The target is bacterial sporulation initiation phosphotransferase F.

Target sequence: MTKINSIFIVDDDTITIYGIKKILTSVATCEEIFEFKNGQMAIDRIKKMIIEKSELPDLIFLDINMPIMDGWEFLEEFIKLPVNKKVNINIVTSSIDQFDMDKAENFMSLTHHTIIYNSKPIRRADIEKITAAIAV

Starting minibinder sequence: MNLEELERRLKNVEYELKVRIIEFMNLVKTGDPKDVKKYRGDYINRALSKIKRIKELRKLVREAEKRDGRNQ

Structure prediction before any mutation:
Amino acid sequence: MTKINSIFIVDDDTITIYGIKKILTSVATCEEIFEFKNGQMAIDRIKKMIIEKSELPDLIFLDINMPIMDGWEFLEEFIKLPVNKKVNINIVTSSIDQFDMDKAENFMSLTHHTIIYNSKPIRRADIEKITAAIAV
Amino acid sequence: MNLEELERRLKNVEYELKVRIIEFMNLVKTGDPKDVKKYRGDYINRALSKIKRIKELRKLVREAEKRDGRNQ
Repeated sequence: MTKINSIFIVDDDTITIYGIKKILTSVATCEEIFEFKNGQMAIDRIKKMIIEKSELPDLIFLDINMPIMDGWEFLEEFIKLPVNKKVNINIVTSSIDQFDMDKAENFMSLTHHTIIYNSKPIRRADIEKITAAIAV
Repeated sequence: MNLEELERRLKNVEYELKVRIIEFMNLVKTGDPKDVKKYRGDYINRALSKIKRIKELRKLVREAEKRDGRNQ
């Protein structure tokens, strides 16, 4: 049974958030799940957590196409932050465009954080693999 | 924007609509009826927005095909 301290779900689509949470609660033990409807809300929370020296999330599910601050802009801001903890960032997007896949691969080379690209619809097996990787 | 790029964008939005339909169907199959009722309106609005975008892109693809002479 995988135990995870906290998870961020950053996605403006309520149905996607619902689907991810339902699977998570059935495959993993997580103390807290936080939901953010855009990248700005998520990055602001992370900056606050850094200032307060609070434990950062183990796992971030990150949508790309979001209002206000999209997932690429979030990644640009996030990788600049002074974070020693290795955070597992799982991009979850409905984009099948190779440009987006290449862009994600470029970010992987720019940070010590783990970045993985996942296509929507995200499946139970995908989440099981993601949560198992964190336990290791 | 050239024809190849328009075709890629069209294919991508068509996939996005498919994903949205699948996610809502999963909610209907396995979700609480109260959640289905709660999210049905948002699903419809977002799906209609994607359909509108698909129609727009299809028009642009047809226009680009005429310029390039590909659609005989």

Every structure and binding effect described here is a computed prediction, not a measurement.

## Step 1: Y15->T/V19->M

What is the predicted effect of Y15->T/V19->M on binding? Decline, and a large one.

In the starting design, our first baseline, binder Y15 rests against target S94 and I96 and hydrogen-bonds to the backbone of target K120. One helical turn along, V19 meets target S94, K120 and P121. The variant cannot be placed reliably, so its contacts are unknown and neither mutation can be blamed alone. Both are dropped.

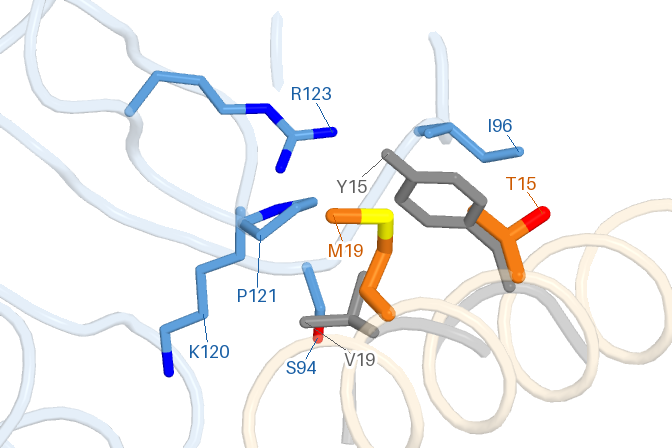
Y15->T/V19->M laid onto the earlier pose, with old side chains in gray, new ones in orange, and target S94, I96, K120, P121 and R123 in blue. Here and below, any dashes link polar atoms that lie close in one sampled model; the discussion ignores those that don't recur across predictions.

## Step 2: N12->Q

What happens to binding if we introduce N12->Q? It is predicted to increase.

On the binder's first helix, N12 touches target S95 and hydrogen-bonds to the backbone of I96. Glutamine keeps both contacts and adds a hydrogen bond to the target's S94 backbone. Its extra methylene probably gives the amide better reach along this loop, although binder K11, E16 and V19 lose some packing there. Q12 joins the baseline.

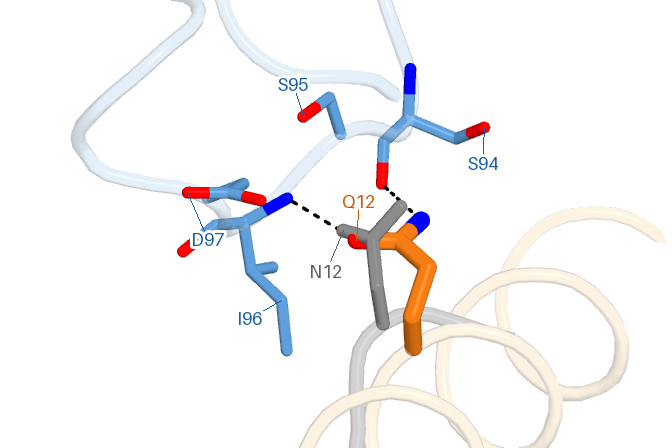
N12->Q beside target S94, S95, I96 and D97.

## Step 3: L27->I/K59->I

Does L27->I/K59->I make the binder less sticky? No, it is modelled as about equally sticky.

Binder L27 leans on target Y18, and isoleucine reaches target I15 as well. Position 59, on the second helix, makes no lasting target contact with either side chain. The added packing brings the pair no clear gain, so the baseline stands.

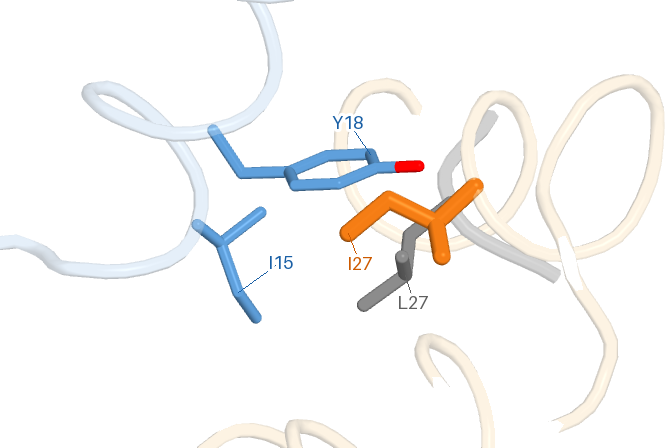
L27->I with target I15 and Y18.

## Step 4: R53->Q

Would R53->Q tighten or loosen the grip on the target? Neither, according to the prediction.

Neither arginine nor glutamine at this second-helix position steadily engages the target, which may be why removing the charge matters little. The baseline keeps R53.

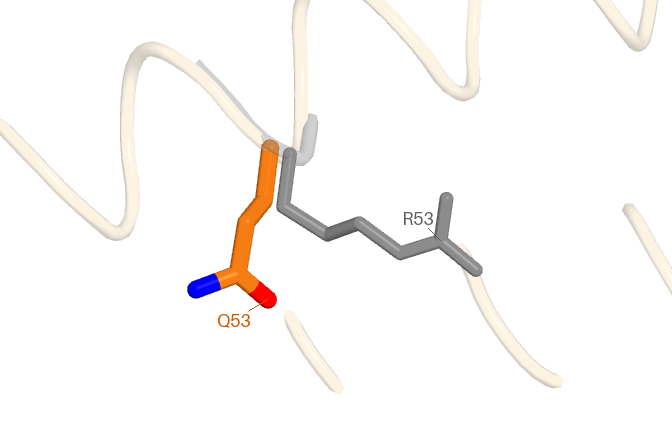
R53->Q, with no target residue near enough to draw.

## Step 5: R20->K/L27->I

Could R20->K/L27->I weaken the interaction? Unlikely; it is expected to strengthen it.

Lysine preserves the salt bridge from binder position 20 to target D13, and isoleucine preserves the packing against target Y18. Elsewhere, binder R46 shifts its salt bridge from target D12 to D13, while binder T30 and D32 lose backbone hydrogen bonds. These contacts offer no obvious explanation for the gain, and neither mutation is tested alone. Both enter the baseline.

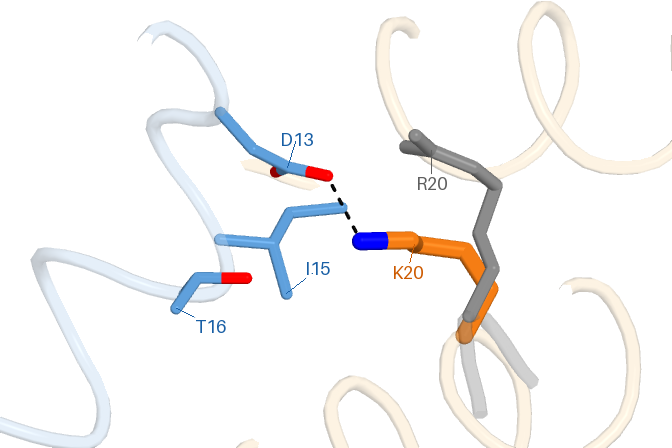
R20->K near target D13, I15 and T16.

## Step 6: D35->F

Which word sums up the computed effect of D35->F? Improvement.

Binder D35, on the second helix, touches and hydrogen-bonds to target Y18. Phenylalanine gives up that bond but spreads across target T14, I15 and Y18. Binder F24 also gains contact with I15, while Y39 and D42 lose some of their contacts. A broad nonpolar ring plausibly suits this face of the target helix better than a small charged group. F35 is carried forward.

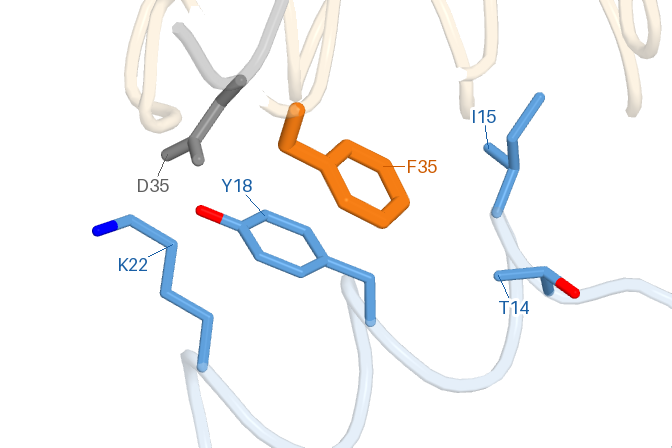
D35->F with target T14, I15, Y18 and K22.

## Step 7: E23->H

If we bring in E23->H, how does binding respond? Predicted binding decreases.

Binder E23 touches and hydrogen-bonds to target T16, but also sits near the like-charged D13. Histidine removes that repulsion, keeps the hydrogen bond, and reaches target K120, P121 and the I122 backbone. However, packing on T16 disappears, as does that of binder Y43 on target I15 and binder R46 on target D13. Those losses may outweigh the gains. E23 stays.

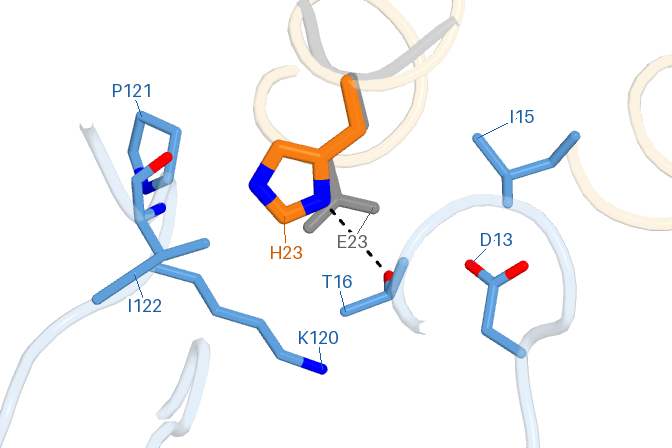
E23->H among target D13, T16, K120, P121 and I122.

## Step 8: F24->Y

Is the binder any less sticky with F24->Y? No, its predicted affinity is about the same.

Binder F24 sits against target I15, whereas tyrosine only grazes it. Keeping an aromatic ring may be enough here, even with a looser contact. The baseline retains F24.

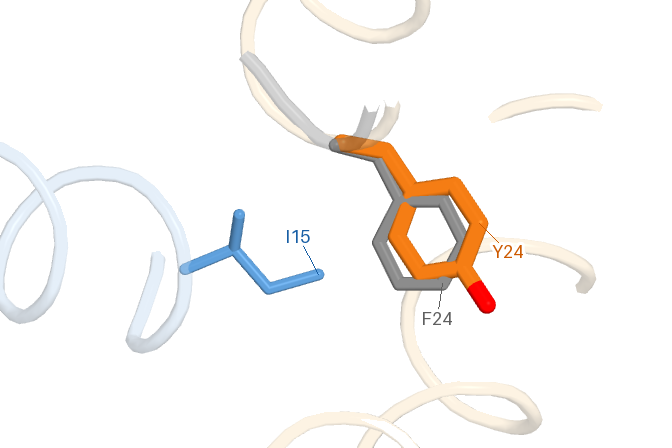
F24->Y next to target I15.

## Step 9: F35->H/Y43->V

Does F35->H/Y43->V tighten the grip or loosen it? It loosens the modelled grip sharply.

Binder F35 covers target T14, I15 and Y18, and binder Y43 also presses on I15. No trustworthy pose emerges for the variant. A more polar ring and a shorter side chain could both erode the nonpolar cover around I15, but their effects cannot be separated. Neither is kept.

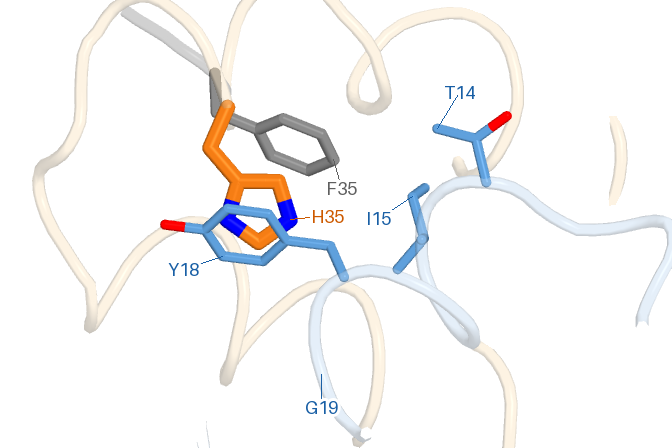
F35->H laid onto the earlier pose, with target T14, I15, Y18 and G19.

## Step 10: I27->R/Y43->T

Might I27->R/Y43->T weaken the interaction? Yes, it is predicted to weaken it greatly.

In the current baseline, binder I27 contacts target I15 and Y18, with Y43 also on I15. Again the variant has no dependable placement. Putting charged and polar groups where nonpolar surfaces meet is a plausible cause, though either mutation could be responsible. The baseline is unchanged.

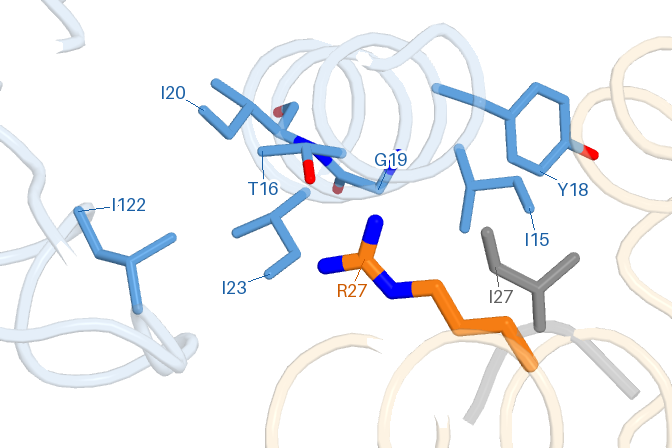
I27->R laid onto the earlier pose, near target I15, T16, Y18 and G19.

## Step 11: V19->Y

What is the prediction for binding with V19->Y? Decline.

Tyrosine meets the same target residues as valine: S94, K120 and P121. Other contacts shuffle, with binder E23 and Y39 gaining target I15, Y43 losing it, and R46 losing its hydrogen bond to the target's D12 backbone. The bulkier ring may nudge the binder into a poorer fit. V19 remains.

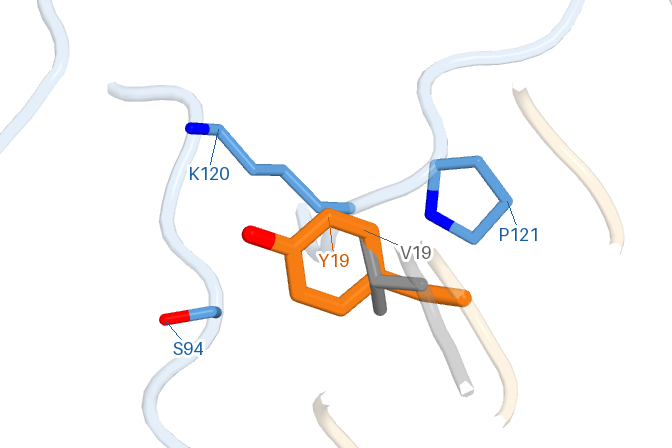
V19->Y with target S94, K120 and P121.

## Step 12: Q12->W

What does introducing Q12->W do to binding? Computed binding falls steeply.

Tryptophan still touches target S95 but loses both of glutamine's hydrogen bonds to the backbone of S94 and I96. New links from binder R8 to target D97 and binder E16 to target N65 apparently cannot compensate. Tryptophan, asparagine and glutamine fare progressively better as they bond more fully to this backbone, suggesting those bonds matter. Q12 is retained.

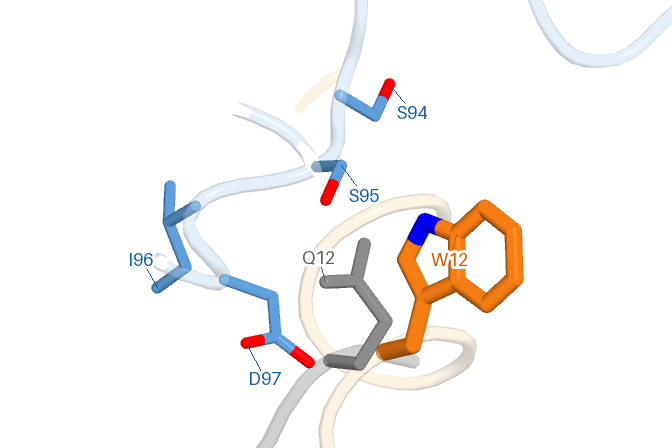
Q12->W beside target S94, S95, I96 and D97.

## Step 13: F24->R

With F24->R, does the binder become less sticky? Yes, far less sticky in the prediction.

Arginine keeps the contact with target I15 and adds a salt bridge to D13. Meanwhile, binder F35 loses target T14, and binder D32 loses its backbone hydrogen bond to target Y18. A charge beside this nonpolar patch may cost more in shed water than the salt bridge returns. The mutation is discarded.

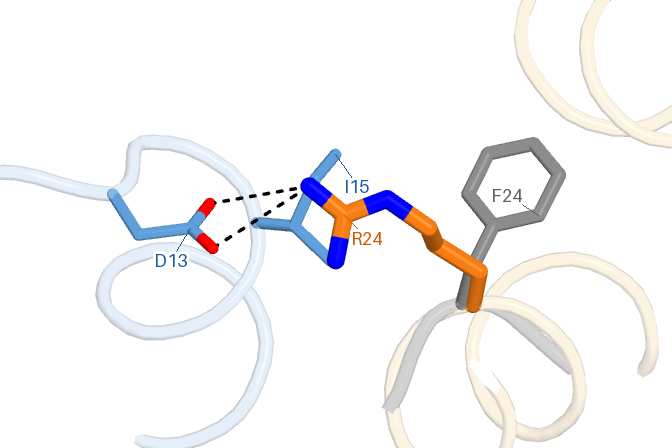
F24->R with target D13 and I15.

## Step 14: G31->Y

Will G31->Y make the grip tighter or looser? Much looser, as modelled.

G31, in the loop between the binder's helices, just brushes target Y18 and K22. Tyrosine finds no stable contact, binder D32 changes how it bonds to Y18, and binder Y43 loses target I15. Glycine allows backbone angles that other residues resist, so the loop may depend on it. G31 stays.

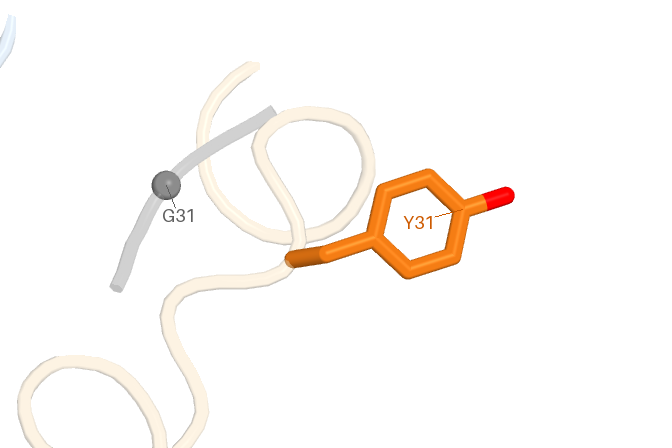
G31->Y, with the old binder laid onto the new pose and no target residue close enough to show.

## Step 15: I22->V/F24->L

Could I22->V/F24->L weaken the interaction? Yes, the expected weakening is large.

Valine at binder position 22 still meets target P121, while leucine at 24 only skims target I15. Tyrosine also skims I15 without a penalty, so that looser contact alone is an incomplete explanation. The missing ring, the smaller residue at 22, or both may matter. Neither mutation is adopted.

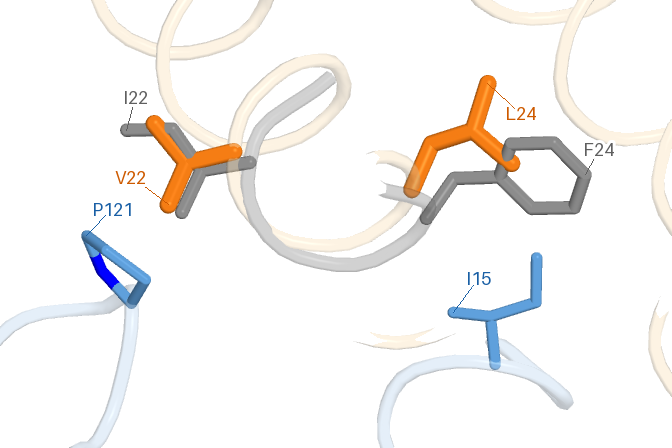
I22->V/F24->L with target I15 and P121.

## Step 16: I27->E

What is predicted for binding with I27->E? Decline, by a wide margin.

Glutamate stays against target Y18 and forms a salt bridge with target K22, but loses isoleucine's contact with I15. Binder D32 also loses its backbone hydrogen bond to Y18. As at position 24, charge seems a poor replacement for nonpolar packing, even with a partner available. The baseline keeps I27.

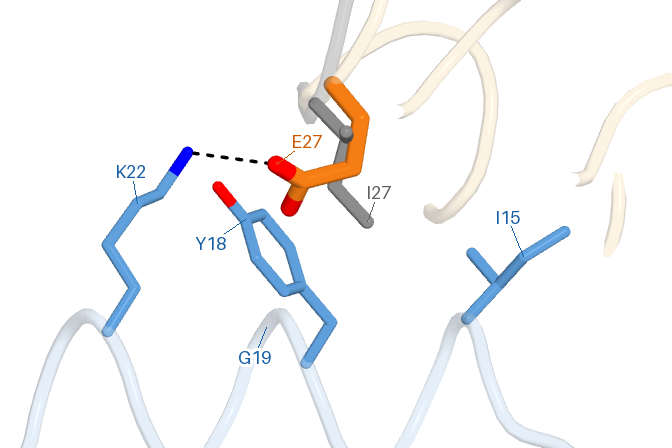
I27->E among target I15, Y18, G19 and K22.

## What this target wants

The best design is the baseline from step 6, carrying N12->Q/R20->K/L27->I/D35->F. It has a confidently modelled interface and is predicted to bind far better than the start.

Final sequence: MNLEELERRLKQVEYELKVKIIEFMNIVKTGDPKFVKKYRGDYINRALSKIKRIKELRKLVREAEKRDGRNQ

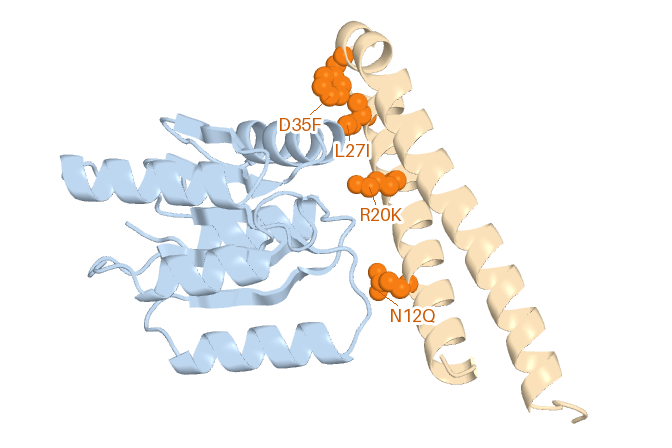
The final complex, with the target in pale blue, the binder in pale orange, and side chains that differ from the start as orange spheres.

The predictions favor nonpolar cover over the target helix bearing T14, I15 and Y18. That means phenylalanine at binder position 35, an aliphatic residue at 27 and an aromatic ring at 24, supported by Y39 and Y43. Along the target's S94 to I96 loop, they favor glutamine at binder position 12 for its hydrogen bonds to the backbone.

Binder Y15, a compact V19 and I22 cover that loop and target K120 and P121, though Y15 and I22, like Y43, are only ever changed alongside another residue. Positive K20 and R46 pair with target D13 and D12, and glutamate is preferred to histidine at binder position 23.

The predictions argue against charge at binder positions 24 and 27, even when it makes a salt bridge, and against large rings at 12, 19 and the loop glycine at 31.